# Mutations in a nanobody designed against Skp

The target was the chaperone protein Skp from Escherichia coli.

Target sequence: ADKIAIVNMGSLFQQVAQKTGVSNTLENEFKGRASELQRMETDLQAKMKKLQSMKAGSDRTKLEKDVMAQRQTFAQKAQAFEQDRARRSNEERGKLVTRIQTAVKSVANSQDIDLVVDANAVAYNSSDVKDITADVLKQVK

Starting nanobody, numbered sequentially along the chain: QVQLVETGGGLVQPGGSLRLSCTASGFDSSRSSTNWVRQAPGKGLEWLSGIWQSPAIEYYADSVKGRFTISRDNAKNTLYLQMNSLQPDDTAVYFCARHRSTQEGFDIAYWGQGTQVTVSS

Structure prediction before any mutation:
Amino acid sequence: ADKIAIVNMGSLFQQVAQKTGVSNTLENEFKGRASELQRMETDLQAKMKKLQSMKAGSDRTKLEKDVMAQRQTFAQKAQAFEQDRARRSNEERGKLVTRIQTAVKSVANSQDIDLVVDANAVAYNSSDVKDITADVLKQVK
Amino acid sequence: QVQLVETGGGLVQPGGSLRLSCTASGFDSSRSSTNWVRQAPGKGLEWLSGIWQSPAIEYYADSVKGRFTISRDNAKNTLYLQMNSLQPDDTAVYFCARHRSTQEGFDIAYWGQGTQVTVSS
Repeated sequence: ADKIAIVNMGSLFQQVAQKTGVSNTLENEFKGRASELQRMETDLQAKMKKLQSMKAGSDRTKLEKDVMAQRQTFAQKAQAFEQDRARRSNEERGKLVTRIQTAVKSVANSQDIDLVVDANAVAYNSSDVKDITADVLKQVK
Repeated sequence: QVQLVETGGGLVQPGGSLRLSCTASGFDSSRSSTNWVRQAPGKGLEWLSGIWQSPAIEYYADSVKGRFTISRDNAKNTLYLQMNSLQPDDTAVYFCARHRSTQEGFDIAYWGQGTQVTVSS
């Protein structure tokens, strides 16, 4: 229990996700739904602006009901989008944890390191404490 | 560069209230959806609430509807989550999260560091 190293897990997850294509996969998976929500947002904004200029009457009342229904639909789709995004991010994070842990173990063994600590959990370390983030990144496939 | 910082967590008794804050830098809130998520010990991520800036539309997960209120202060570039009627199973690390689905990609690192909320008698 003699050698300790640090690793920047946040930076490592981000870089591994980009290196392995996971970031691109997730981006492509959600890009269409995000674009749909933005278009619905723009359409809703236009309808709300139109209401501001309309006089009371049956046409105004019909548009008000349409806006109310569209706001509800937008909220439902936005909720589903965010829930799915969180779920998929969690799934991909779980897969990357295993791959990163394997690489950390490999680097630690090759350098006779007994304990690796996340740099973000460390209040202080001297310059003698090795940062193996770059070495781990090279090992992750 | 986007940086998100959550504050306002702590220990509270059942039935109590807390107000969480999320301050952003490098963030243009006019074109973004910002959200609150949480992760209880040993559990996956749970989405709680989100707000779209324009039009201002707030939405909530069923588990927190009626108890939590999301809001924002654009002048301070700050998002809030008012949490009322807290119960022990609300104990979790709470994160604010930003998606930028069309121009900036989807990146795990767009999360804050989180703030711990513990509901215990």

All contacts and outcomes were computed from predicted structures of the interface, and none was measured.

## Histidine 99 to proline

In the starting binder, His99 of CDR3 lay against Skp Phe81 and Arg85 and hydrogen-bonded to Glu82. The proline variant scored above the start and became the running best. Pro99 only grazed Arg85, but the pose shifted and binder Asp62 gained a hydrogen bond to Skp Gln79. The benefit may have come from this repositioning.

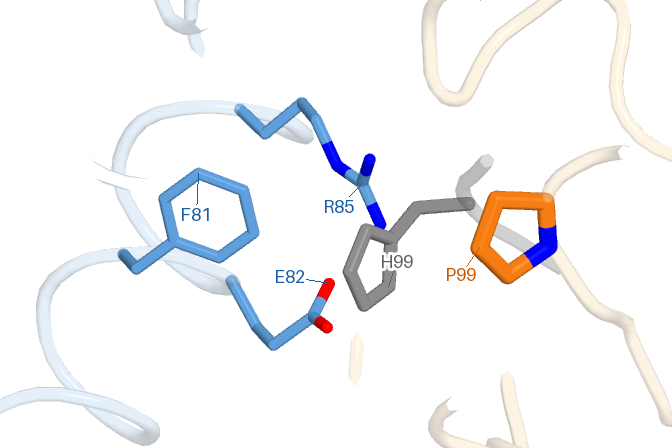
Histidine 99 to proline near Skp Phe81, Glu82 and Arg85, with the old side chain gray, the new one orange and target residues blue. Here and below, any dashes link polar atoms that lie close in one sampled model; some don't hold up in repeat predictions, and the text doesn't count them.

## Tryptophan 52 to phenylalanine

Trp52 in CDR2 contacted Skp Leu37, Glu41 and Phe74. Phenylalanine was predicted to be tolerated, leaving the running best unchanged. The smaller ring lost Leu37 but kept the other two contacts, which apparently sufficed.

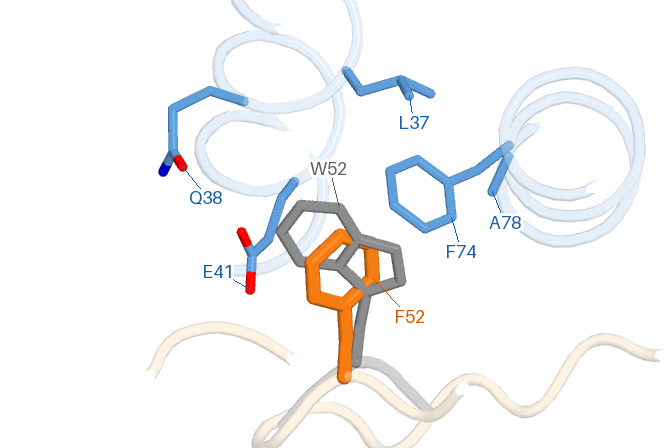
Tryptophan 52 to phenylalanine, with Skp Leu37, Glu41 and Phe74.

## Serine 54 to arginine

Ser54 in CDR2 hydrogen-bonded to Skp Gln45 through both backbone and side chain. The arginine variant scored level with the running best and was not kept. Arg54 rested against Gln45 and made a backbone hydrogen bond to Skp Glu41, probably an even exchange.

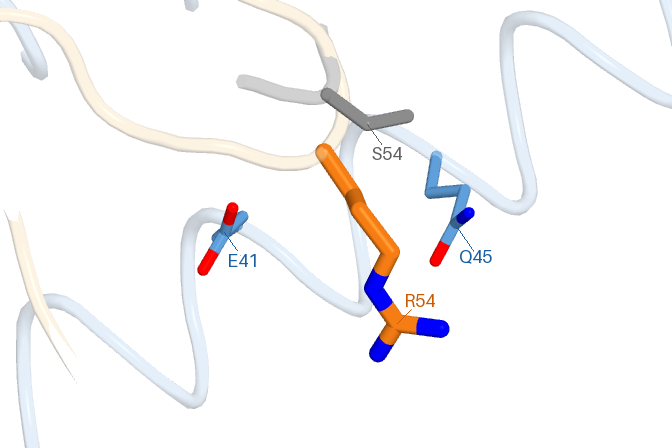
Serine 54 to arginine, with Skp Glu41 and Gln45.

## Serine 33 to arginine

Ser33 in CDR1 scarcely reached Skp Glu82. Arginine was favored by the calculation and joined Pro99 in the running best. Its longer, positive side chain formed a salt bridge with Glu82, which likely outweighed the loss of a hydrogen bond between binder Ser54 and Skp Gln45.

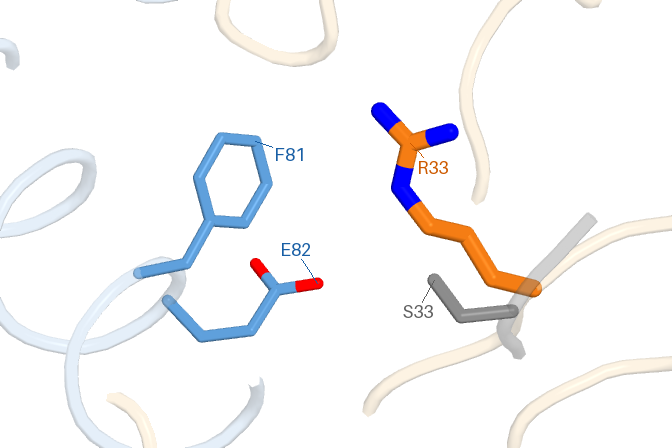
Serine 33 to arginine, with Skp Phe81 and Glu82.

## Alanine 56 to tyrosine, glutamine 103 to arginine and aspartate 107 to leucine

Ala56 in CDR2 made a backbone hydrogen bond to Skp Arg71. In CDR3, Gln103 brushed Skp Glu27, while Asp107 hydrogen-bonded to Skp Ser23 and formed a salt bridge with Arg85. The combined variant scored below the running best and was discarded.

Tyr56 kept the backbone bond, Arg103 paired with Glu27, and Leu107 met Skp Phe13, Val22 and Arg93. Losing the aspartate's polar contacts may have been costly, but no mutation was tested alone.

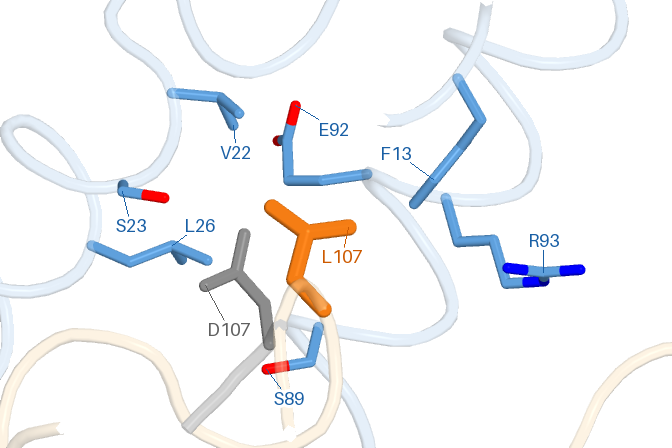
Aspartate 107 to leucine near Skp Phe13, Val22, Ser23 and Arg93, with the old binder laid onto the new pose.

## Serine 54 to leucine, glutamate 104 to histidine and phenylalanine 106 to lysine

The backbone of binder Ser54 bonded to Skp Gln45. In CDR3, Glu104 grazed Skp Glu27, and Phe106 lay against Skp Phe81 and Arg85. Together, the mutations were predicted to be severely damaging and were dropped.

Leu54 kept the backbone bond, His104 hydrogen-bonded to Skp Lys31, Ser35 and Gln38, and Lys106 made little contact. The pose shifted, and binder Arg33 exchanged Skp Glu82 for Glu41. This rearrangement may have outweighed the new bonds, though no single mutation could be blamed.

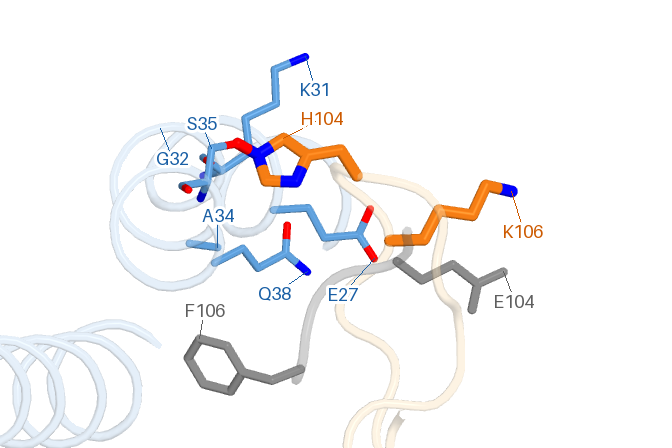
Glutamate 104 to histidine and phenylalanine 106 to lysine near Skp Glu27, Lys31, Ser35 and Gln38, with the old binder superimposed on the new pose.

## Phenylalanine 106 to threonine

This mutation removed the binder ring that met Skp Phe81 and Arg85. It was predicted to be neutral, and the running best stood. Thr106 made backbone hydrogen bonds to Skp Asn24 and Glu27, suggesting that polar contacts could substitute for the aromatic packing.

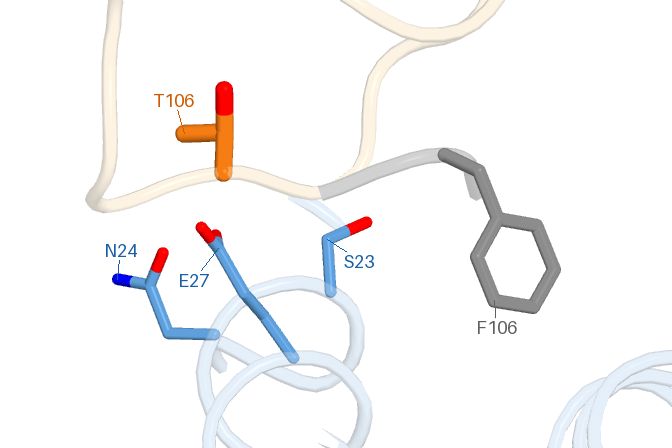
Phenylalanine 106 to threonine near Skp Ser23, Asn24 and Glu27, with the old binder overlaid.

## Glutamate 104 to arginine

Binder Glu104 had only marginal contact with Skp Glu27. Arginine was disfavored by the calculation and rejected. Arg104 hydrogen-bonded to Skp Ser35 instead of pairing with Glu27, and the pose shifted. Binder Trp52 and Pro55 lost Skp Leu37 and Leu44, respectively, so the cost may have arisen in CDR2.

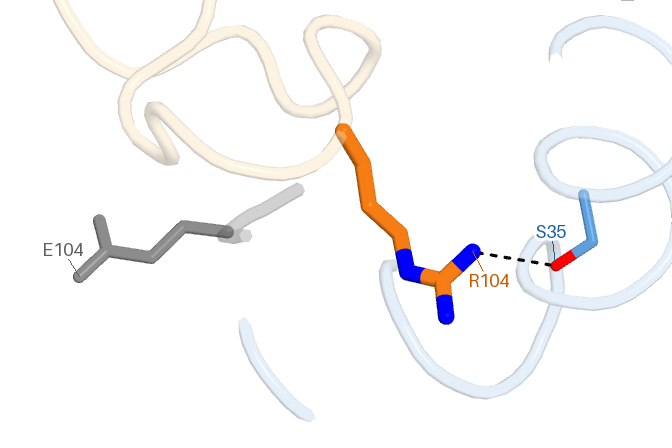
Glutamate 104 to arginine near Skp Ser35, with the old binder overlaid.

## Isoleucine 57 to tryptophan

Ile57 in CDR2 sat against Skp Arg71, Phe74 and Ala75. The tryptophan variant scored below the running best and was set aside. Trp57 traded Ala75 for Skp Leu44, while binder Trp52 and Ser54 lost hydrogen bonds to Skp Glu41 and Gln45. Although binder Gln53 took up both partners, the bulky ring probably disturbed the loop's fit.

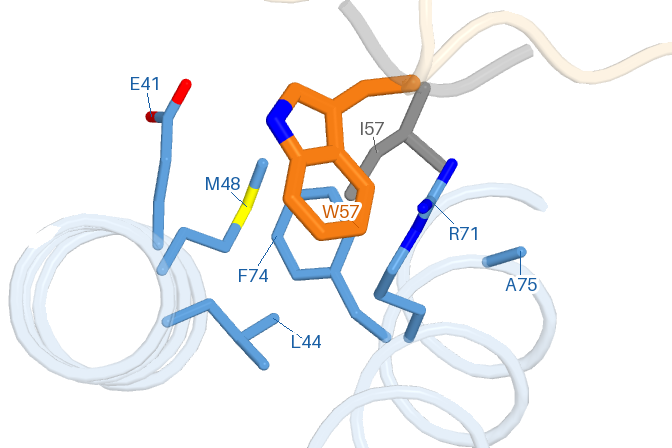
Isoleucine 57 to tryptophan, with Skp Leu44, Arg71, Phe74 and Ala75.

## Glycine 105 to phenylalanine

Gly105 in CDR3 made a backbone hydrogen bond to Skp Glu27. Phenylalanine was predicted to be tolerated but was not adopted. In a shifted pose, Phe105 lay against Skp Arg85, Ala86 and Ser89, a gain perhaps offset by binder Arg33 losing its salt bridge to Skp Glu82.

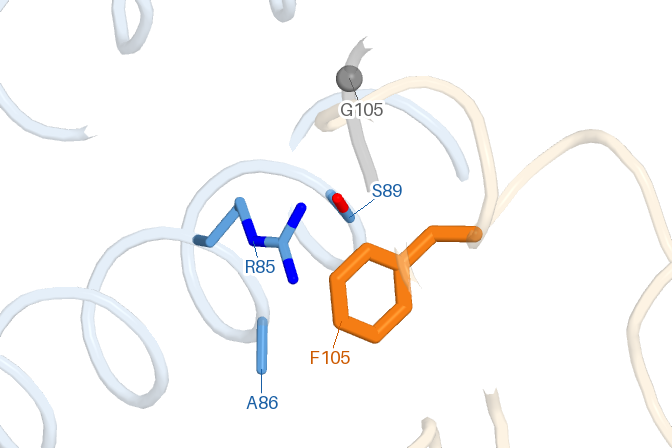
Glycine 105 to phenylalanine near Skp Arg85, Ala86 and Ser89, with the old binder overlaid.

## Arginine 100 to asparagine

Arg100 in CDR3 had no persistent contact with Skp. The asparagine variant scored about level with the running best, which was retained. Asn100 also lacked a stable partner, consistent with a minor role at the interface.

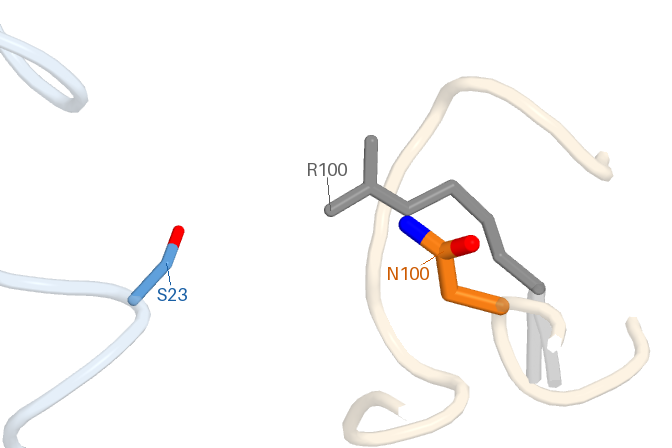
Arginine 100 to asparagine, with Skp Ser23.

## Glutamate 104 to proline

Proline replaced the binder glutamate that lightly touched Skp Glu27. The calculation neither favored nor disfavored it, and Glu104 stayed. Pro104 contacted Skp Gln38 as the pose shifted. Binder Pro55 lost Skp Leu44 and Met48, but binder Ile57 picked up Leu44, possibly compensating.

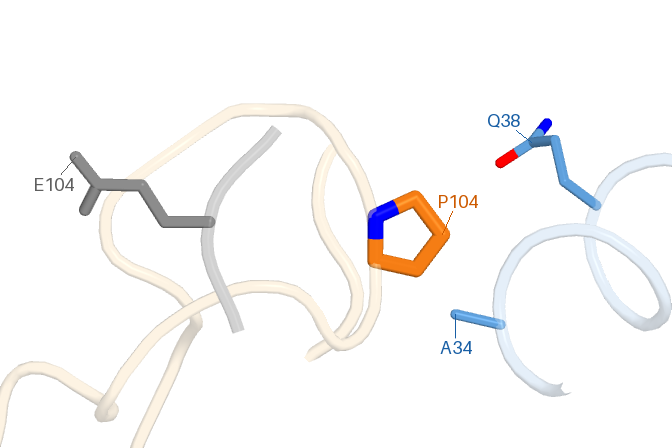
Glutamate 104 to proline near Skp Ala34 and Gln38, with the old binder overlaid.

## Asparagine 35 to lysine, glutamate 104 to lysine and aspartate 107 to leucine

Asn35 in CDR1 and Glu104 in CDR3 grazed Skp Glu82 and Glu27, respectively, while binder Asp107 engaged Skp Ser23 and Arg85. The combination was predicted to be damaging and was not kept.

Lys35 formed a salt bridge with Glu82 but sat near the like-charged Arg85, and binder Arg33 switched to Skp Glu41. Lys104 made a backbone bond to Glu27, and Leu107 met Skp Phe13, Leu26 and Ser89. Charge repulsion and the lost Asp107 salt bridge were plausible causes that could not be separated.

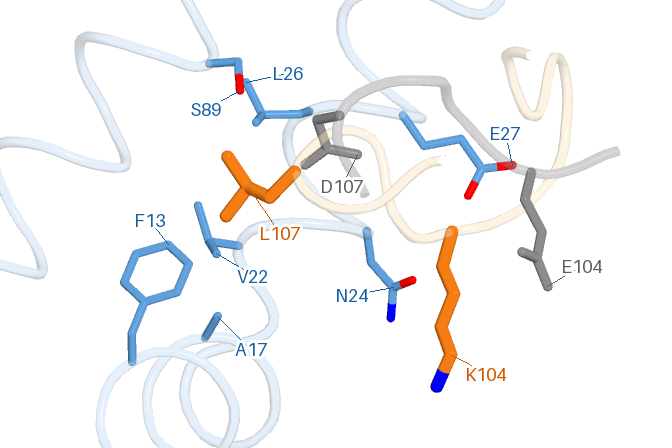
Aspartate 107 to leucine and glutamate 104 to lysine, with Skp Phe13, Leu26, Glu27 and Ser89.

## Glutamine 53 to glycine, proline 55 to valine and threonine 102 to serine

In CDR2, Gln53 contacted Skp Glu41, and Pro55 contacted Skp Leu44 and Met48. Thr102 in CDR3 had no consistent partner. This variant scored above the running best and replaced it.

Gly53 largely released Glu41, while Val55 settled against it and made a backbone hydrogen bond to Skp Arg71, replacing the one from binder Ala56. Ser102 remained unengaged. Adding glycine and removing proline may have let CDR2 fit better, but the individual contributions were unresolved.

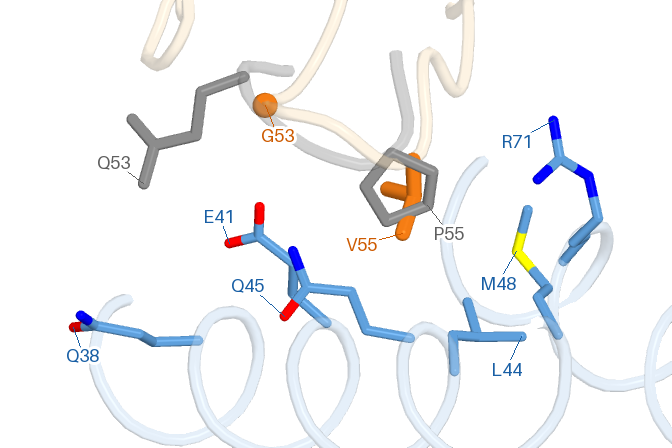
Proline 55 to valine and glutamine 53 to glycine, with Skp Glu41, Leu44, Met48 and Arg71.

## Glutamine 103 to tryptophan

Binder Gln103 made glancing contact with Skp Asn24 and Glu27. The tryptophan variant scored on a par with the new running best and was not retained. Trp103 lay along Skp Lys31, Ala34 and Gln38, but binder Arg33 lost its salt bridge to Skp Glu82, perhaps cancelling the gain.

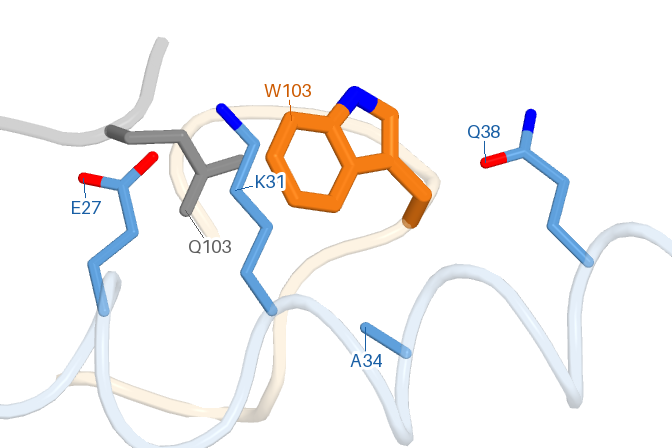
Glutamine 103 to tryptophan near Skp Lys31, Ala34 and Gln38, with the old binder overlaid.

## Proline 99 to aspartate

Binder Pro99 had no lasting contact with Skp in the running best. Aspartate was predicted to be tolerated, and proline stayed. Asp99 formed a salt bridge with Skp Arg85 but approached the negative Glu82, which lost its pairing with binder Arg33. These effects probably balanced.

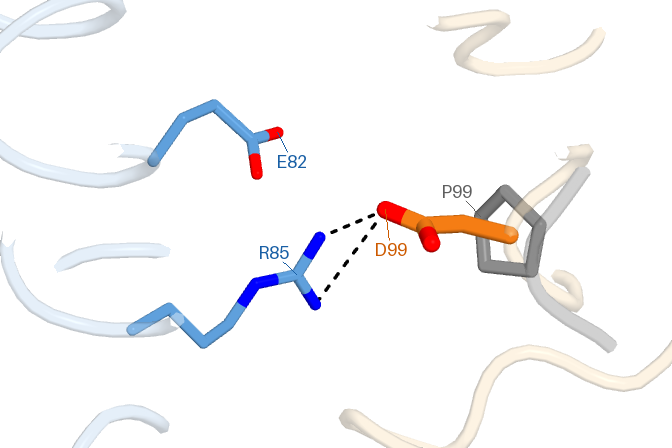
Proline 99 to aspartate, with Skp Glu82 and Arg85.

## Phenylalanine 106 to lysine

By this stage, binder Phe106 only skimmed Skp Ser23. Lysine was predicted to be neutral, leaving the running best in place. Lys106 lightly touched Skp Ser23 and Glu27. New contacts from binder Ser102 and Asp107 may have made up for the loss of the Arg33 salt bridge to Skp Glu82.

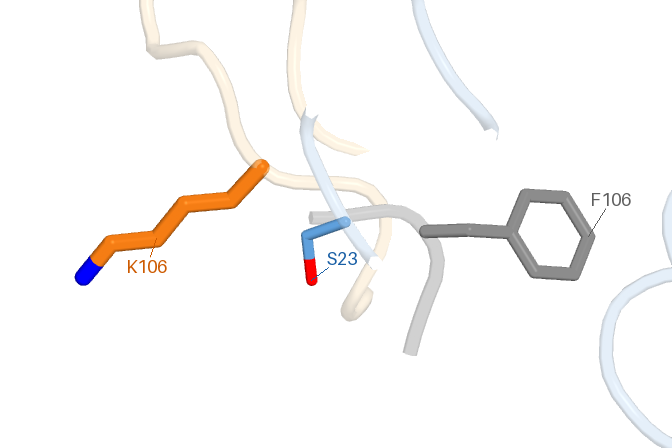
Phenylalanine 106 to lysine near Skp Ser23, with the old binder overlaid.

## The accumulated mutations

The best design overall carried serine 33 to arginine, glutamine 53 to glycine, proline 55 to valine, histidine 99 to proline and threonine 102 to serine. It scored far above the start, and its interface was predicted with moderate confidence.

Final sequence: QVQLVETGGGLVQPGGSLRLSCTASGFDSSRSRTNWVRQAPGKGLEWLSGIWGSVAIEYYADSVKGRFTISRDNAKNTLYLQMNSLQPDDTAVYFCARPRSSQEGFDIAYWGQGTQVTVSS

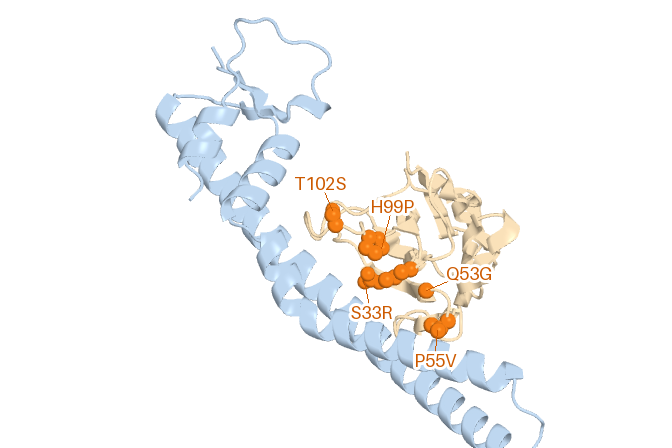
The final complex, with Skp pale blue, the binder pale orange and side chains that differ from the start as orange spheres.

The predictions favored a binder that covered Skp's helices with CDR2 and the nearby framework. An aromatic residue at binder position 52 suited Skp Glu41 and Phe74, and isoleucine was preferred to tryptophan at 57, against Skp Arg71, Phe74 and Ala75. Binder Gly53 and Val55 were favored as a set with Ser102. Binder Trp47 and Tyr59 packed around Skp Gln79, which also hydrogen-bonded to binder Tyr60, Asp62 and Lys65, although none of these positions was varied.

Near Skp Glu82 and Arg85, the calculation favored arginine at binder position 33 and proline over histidine at 99, where aspartate was also tolerated. The Arg33 salt bridge appeared useful but replaceable, since several variants lost it at no net cost. Binder positions 100, 103, 105 and 106 accepted quite different side chains, and extra CDR3 contacts alone brought no gain.

The predictions argued against tryptophan at binder position 57 and arginine at 104. Less certainly, because they appeared only in combinations, they also cautioned against lysine at 35, leucine at 107, and leucine at 54 together with histidine at 104 and lysine at 106.